The target is an AMIN-like domain-containing protein from Nocardiaceae.

Target sequence: MRIGSPPPKAPPSLVVPGTETNAPLPIAEVTAVAIEHLDDRSRVTYHLSGTGTVTWKVEYVSEAIRGGDNHVVDVNGSSILQIDIMGATALQQFPPIETSGGTISSVETALVSGEIVQSFVGTAAGRPEFQATGMESPGQIVVDVFYAPA

Starting minibinder: MRESDRRFYELFFLLRQLQQARSREERRRLFERFEEVAAAYREAAEREGVPPHEEQVERLRALFRAALQ

A model of the two together, with the target as the first chain:
């Protein structure tokens, strides 16, 4: 049985430094978080710089519990997407984003360990369909949150 | 921190350790640990009512296997 292609995302680079190098592996950095409201979706983009293996997951959660200190984040929205970005650091704080007029109401992003950035996205409706993709050149993780069909 | 998050993060960190491993025996031990953690991740995700990210876990496993050659 042929299964359709998975959603496009950047393959992580696997460097096997093995027997021939002691250099630390490179680590990516989340440099910006941006929101767009498009005709059929709202989009949050996590801009990445640097290289190295980056892995992410995106899922609905019933409560936004920040990794590390376990505090509950008060996310403005009808439901909450949790985005975990592993293999990336952040050298700046990201102010909470509040927005209107689309499927995304809020975005709260923070570094939760040296190589894990965690973001909570509040949605305007209960658990709309979403899609996450990774891109290279430039590095991006893009999360689309769709309007419900009419 | 949800247990499924902790286990998924551990899979990623095992891949990081593999990238720094200096021997075939260490790589094999890391892979054995990876399979243990992947099972624990699936069990935790199911307990929490969150569908496990099976495609992503399989992608990580493929990277592990390629590095063991």
């Amino acid at each position: 049985m042929r299964i359709g292609s998975p959603p496009p995302k950047a393959p992580p680079s696997l460097v096997v430094p093995g027997t021939e190098t002691n250099a630390p592996l490179p680590i990516a950095e989340v440099t910006a978080v941006a929101i767009e409201h498009l005709d059929d979706r709202s989009r949050v983009t996590y801009h990445l710089s640097g290289t190295g293996t980056v892995t992410w997951k995106v899922e609905y959660v019933s409560e936004a519990i920040r990794g590390g200190d376990n505090h509950v984040v008060d996310v403005n929205g009808s439901s909450i997407l949790q985005i975990d970005i592993m293999g990336a650091t952040a050298l700046q704080q990201f102010p909470p984003i509040e927005t209107s007029g689309g499927t995304i109401s809020s975005v709260e992003t923070a570094l939760v360990s040296g190589e894990i950035v965690q973001s909570f996205v509040g949605t305007a409706a209960g658990r709309p369909e979403f899609q996450a993709t990774g891109m290279e050149s430039p590095g991006q993780i893009v999360v689309d949150v769709f309007y419900a069909p009419a | 921190m949800r247990e499924s998050d902790r286990r998924f993060y551990e899979l990623f960190f095992l891949l990081r350790q593999l990238q720094q491993a200096r021997s075939r025996e260490e790589r094999r031990r890391l892979f054995e640990r990876f399979e243990e953690v992947a099972a624990a991740y699936r069990e935790a995700a199911e307990r929490e009512g969150v569908p496990p990210h099976e495609e992503q876990v399989e992608r990580l496993r493929a990277l592990f296997r390629a590095a063991l050659q």

All structures and outcomes here are computed predictions, not experimental measurements.

The first candidate is F13Y+R16I+V50A. The binder's Phe13 rests against the target's Ile116, Arg16 forms a salt bridge with target Glu115, and Val50 grazes target Glu59. The combination is predicted to be severely damaging. The pose shifts, and the new side chains only brush the target. Losing the salt bridge and the Ile116 packing probably contributes, though no replacement is isolated.

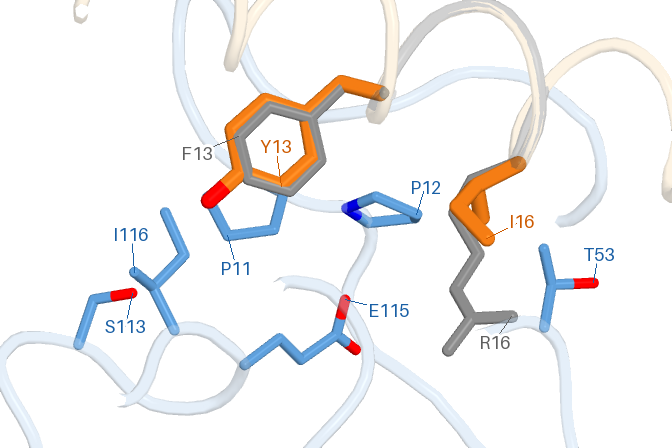
F13Y and R16I near target Thr53, Glu115 and Ile116, with the old binder laid onto the new pose, old side chains gray, new ones orange and target residues blue. The close-ups each come from a single predicted structure, whose polar contacts are dashed; the discussion ignores those that don't recur across predictions.

M1L changes the binder's first residue, which lies against target Gly67 and hydrogen-bonds through its backbone to Asn70. The candidate is inferior by the score. Leucine keeps the bond but loses Gly67, perhaps because it lacks methionine's flexible reach.

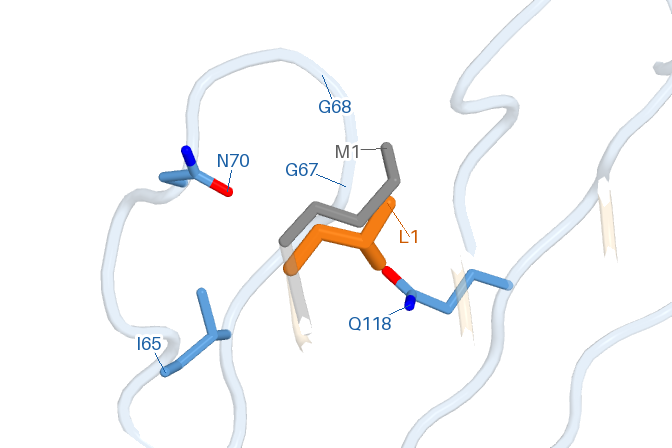
M1L beside target Gly67 and Asn70.

F12P replaces a ring in the binder's first helix that covers target Thr53, Met86 and Gly87. The predicted damage is large. Proline touches target Thr55 and Met86, while binder Phe13 and Gln19 lose their respective contacts with Ile116 and Thr53. Proline probably both covers less surface and distorts the helix.

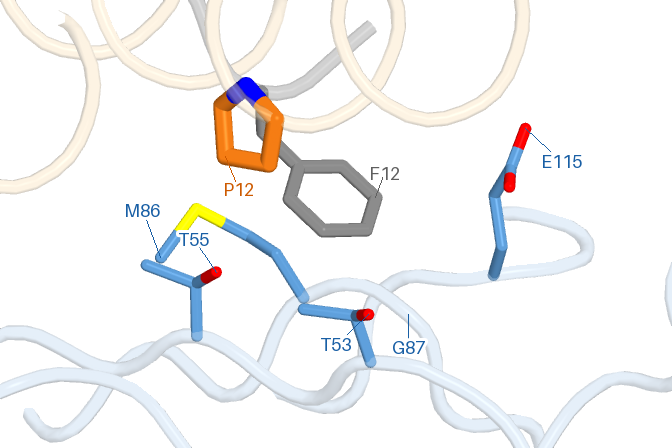
F12P with target Thr53, Thr55, Met86 and Gly87.

In Y9R+R27P, the binder's Tyr9 starts out hydrogen-bonded to target Asp84 and nestled against Met86 and Ile116, while Arg27 has no steady partner. The pair is predicted to be tolerated, without gain, so the incumbent stays. Arg9 retains only the Ile116 contact, and Pro27 makes none. Arginine's long hydrocarbon stem may partly stand in for the ring.

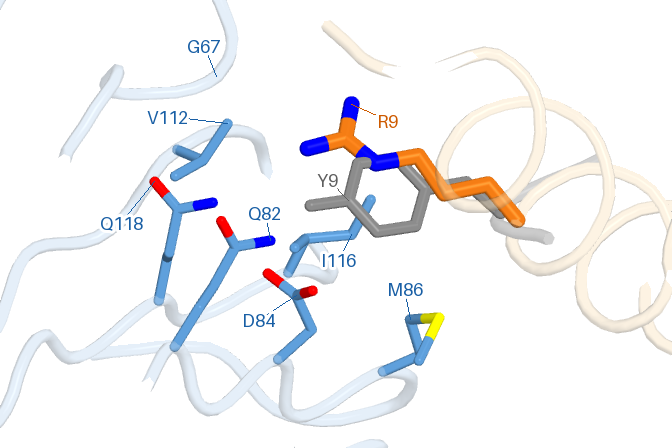
Y9R among target Asp84, Met86 and Ile116.

D5G removes a first-helix aspartate that forms a salt bridge with target Lys57 and a hydrogen bond with Gln82, despite the like charges of Glu59 and Asp84 nearby. The score marks this candidate as far inferior. Glycine makes no lasting contact. The polar bonds apparently outweigh the repulsion, and glycine may also loosen the helix.

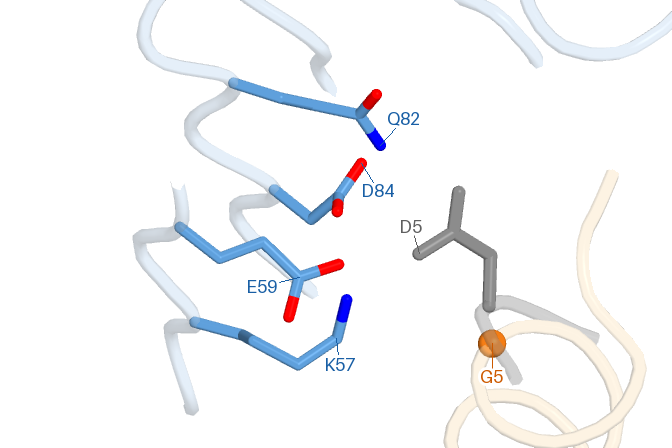
D5G facing target Lys57, Glu59, Gln82 and Asp84.

R22Q alters a binder loop residue that hydrogen-bonds to target Asn22. The score is essentially unchanged, and the incumbent remains. Glutamine merely skims target Thr21, while binder Arg16 gains contact with Leu25. The original bond seems to be worth little.

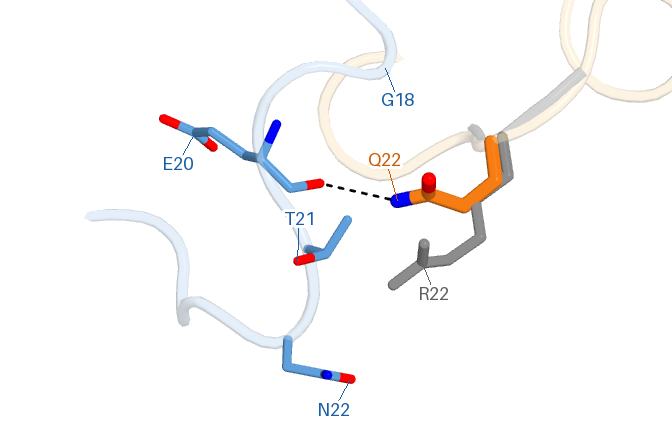
R22Q near target Thr21 and Asn22.

M1V+V50H+R59G changes the binder's Met1, beside target Gly67 and Asn70; Val50, at the fringe of Glu59; and Arg59, which leans on Pro12 near the like charge of Lys9. The set is predicted to be damaging. Val1 preserves methionine's contacts, His50 remains marginal, and Gly59 loses touch with the target. Lost packing or a more flexible third helix could be responsible, but the effects cannot be separated.

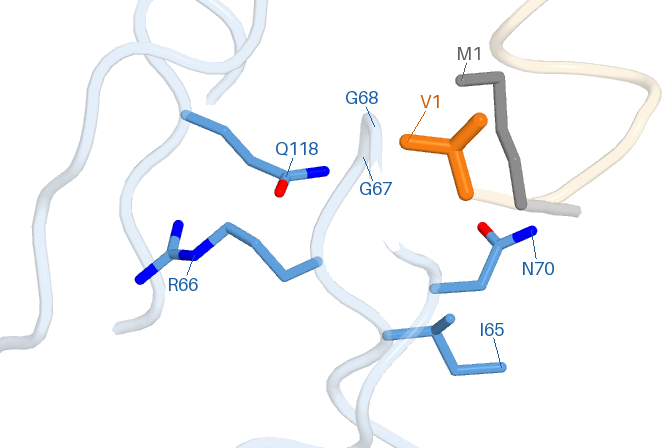
M1V beside target Gly67 and Asn70.

D5V+Y9L+R16E replaces the binder residues bonded to target Lys57 and Gln82, to Asp84, and to Glu115, respectively. This candidate is greatly inferior by the score. No reliable pose emerges, so its contacts are unknown. Plausibly, the helix loses too many polar anchors while bringing a negative charge toward Glu115.

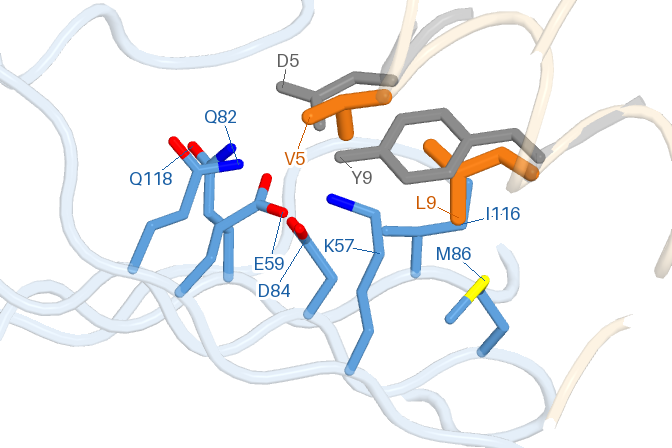
D5V and Y9L laid onto the earlier design's pose, near target Lys57, Gln82, Asp84 and Met86.

Q56M exchanges a glutamine in the binder's third helix that hydrogen-bonds to the backbone of target Trp56. The prediction is one of heavy damage. Methionine settles against target Thr53, Val54 and Thr55 in a shifted pose, and binder Phe12 and Gln19 lose their contacts with Thr53. The long nonpolar side chain may find its packing at the first helix's expense.

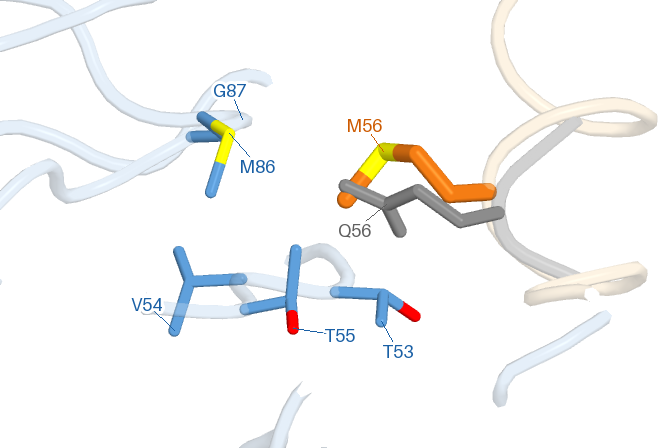
Q56M against target Thr53, Val54 and Thr55, with the old binder laid onto the new pose.

R2Q+R16I+Q19I involves the binder's Arg2, bonded to target Glu59 and Gln82; Arg16, paired with Glu115; and Gln19, which touches Leu25 and hydrogen-bonds to Thr53. It scores far below the incumbent. The binder adopts a different pose, with Gln2 unengaged, Ile16 on target Asp84 and Met86, and Ile19 by Gly67, Gly68 and Ile116. The discarded polar bonds probably helped keep the helix in register.

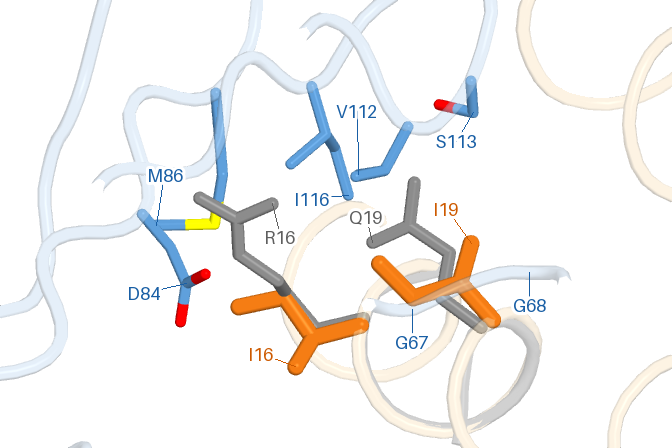
R16I and Q19I near target Gly67, Asp84, Met86 and Ile116, with the old binder laid onto the new pose.

R22V returns to the binder arginine bonded to target Asn22. Valine is predicted to be tolerated but no better, and is not adopted. It has no steady contact, while binder Arg16 gains a hydrogen bond to the backbone of target Pro26. As with glutamine, the result suggests that position 22 matters little.

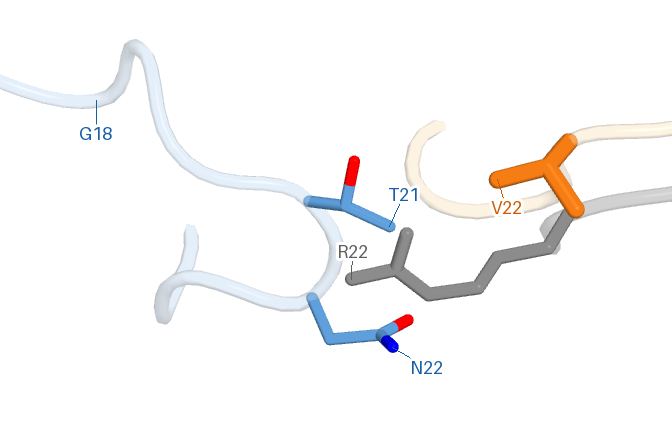
R22V near target Thr21 and Asn22.

M1K puts a charged side chain where binder Met1 meets target Gly67 and Asn70. By the score, it is inferior. Lysine only brushes Ile65 and Asn70, and the backbone bond disappears. This edge of the site seems to suit methionine better than a similarly long, charged residue.

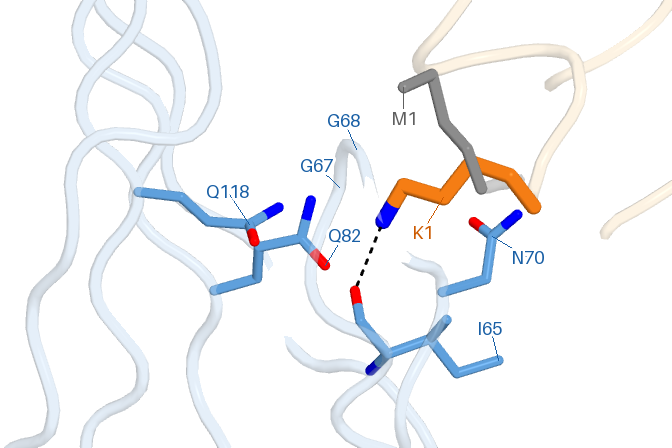
M1K near target Ile65, Gly67 and Asn70.

P51V+L63F changes the binder's Pro51, a loop residue with no steady target contact, and Leu63, which rests on target Leu14 from the third helix. The pair is predicted to be advantageous and becomes the incumbent. Val51 stays clear of the target, Phe63 lightly touches Thr53, and binder Phe12 loses its own contact there. These contacts do not explain the gain.

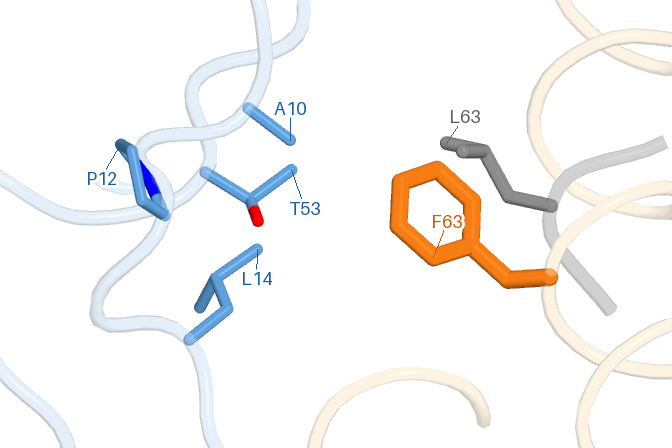
L63F among target Pro12, Leu14 and Thr53.

H53D replaces a binder loop histidine that lies against target Lys57 and hydrogen-bonds to Glu59. Superior by the score, it is carried forward. Aspartate keeps the Lys57 contact and bonds to the backbone of target Val58. As the pose shifts, binder Arg2 trades its Glu59 salt bridge for contacts with Val61 and the Glu63 backbone, and moves away from Lys57. A negative charge beside that lysine, and less repulsion at Arg2, may both help.

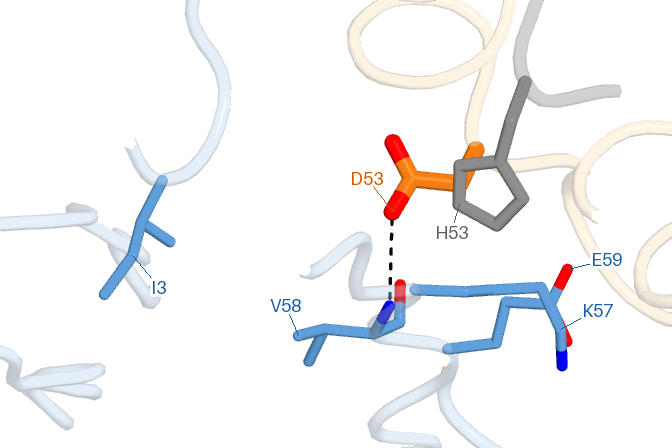
H53D beside target Lys57, Val58 and Glu59.

Q19Y+R28L+Q56G changes the binder's Gln19, at target Leu25 and Thr53; Arg28, which has no steady partner; and Gln56, which touches Trp56 and bonds to its backbone. The combination is predicted to be advantageous and takes over as the incumbent. Tyr19 keeps glutamine's contacts and adds packing against Thr53, while Leu28 remains unengaged. Gly56 hardly reaches the target, but binder Arg59 now bonds to the Trp56 backbone, and Phe63 closes on Thr53. Better coverage and the transferred bond are plausible causes, though neither is isolated.

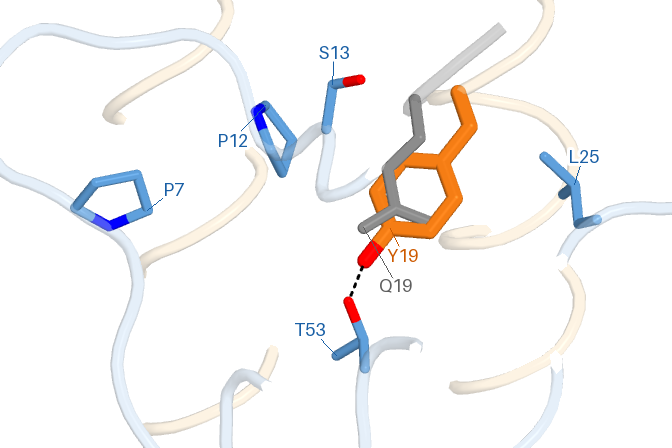
Q19Y beside target Leu25 and Thr53.

F12D+Y19W+Y41L replaces aromatic residues of the binder: Phe12, now on target Met86, Gly87 and Glu115; Tyr19, on Leu25 and Thr53; and Tyr41, which in the incumbent lies against Lys57 and hydrogen-bonds to Glu59. The candidate is predicted to be severely damaging and yields no trustworthy pose. Aspartate would put a charge on a largely nonpolar patch near Glu115, and the tyrosine hydroxyls are gone, but the cause remains uncertain.

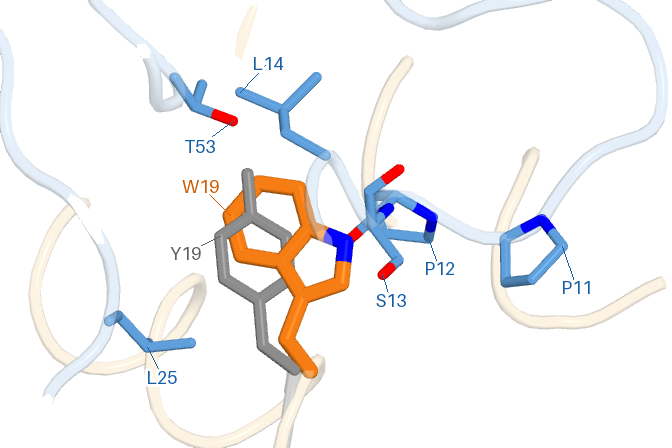
Y19W laid onto the earlier design's pose, near target Leu25 and Thr53.

The best design carries Q19Y+R28L+P51V+H53D+Q56G+L63F. It is far superior to the start by the score, and its interface is predicted with confidence.

Final sequence: MRESDRRFYELFFLLRQLYQARSREERLRLFERFEEVAAAYREAAEREGVVPDEEGVERLRAFFRAALQ

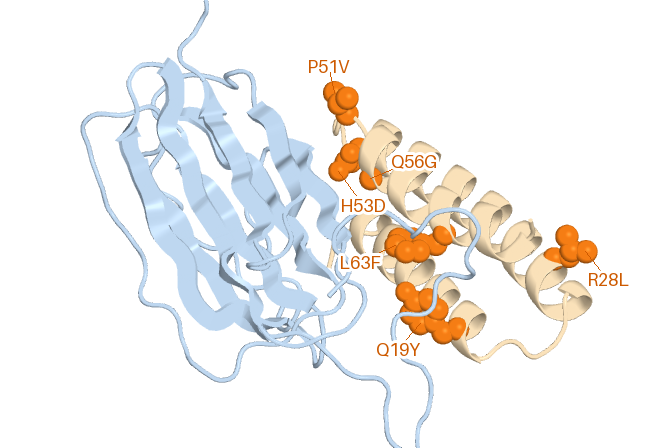
The final complex, with the target pale blue, the binder pale orange and side chains that differ from the start as orange spheres.

The predictions favor a binder whose first helix lays aromatic residues at positions 8, 9, 12 and 13 across the target's Met86 and Ile116 region, flanked by charges: Asp5 for target Lys57 and Arg16 for Glu115. Single replacements support keeping Asp5, Phe12 and Met1, whereas Arg16 changes only in company. Position 9 can accept arginine, and position 22 is permissive.

Around this core, the predictions favor aspartate at binder position 53, beside target Lys57 and the Val58 backbone. As part of combinations, they also favor Tyr19 and Phe63 around target Thr53, and Gly56 with Arg59 bonding to the target's Trp56 backbone. They argue against proline at binder position 12, glycine at 5, leucine or lysine at 1, methionine at 56, and stripping several polar anchors from the first helix at once.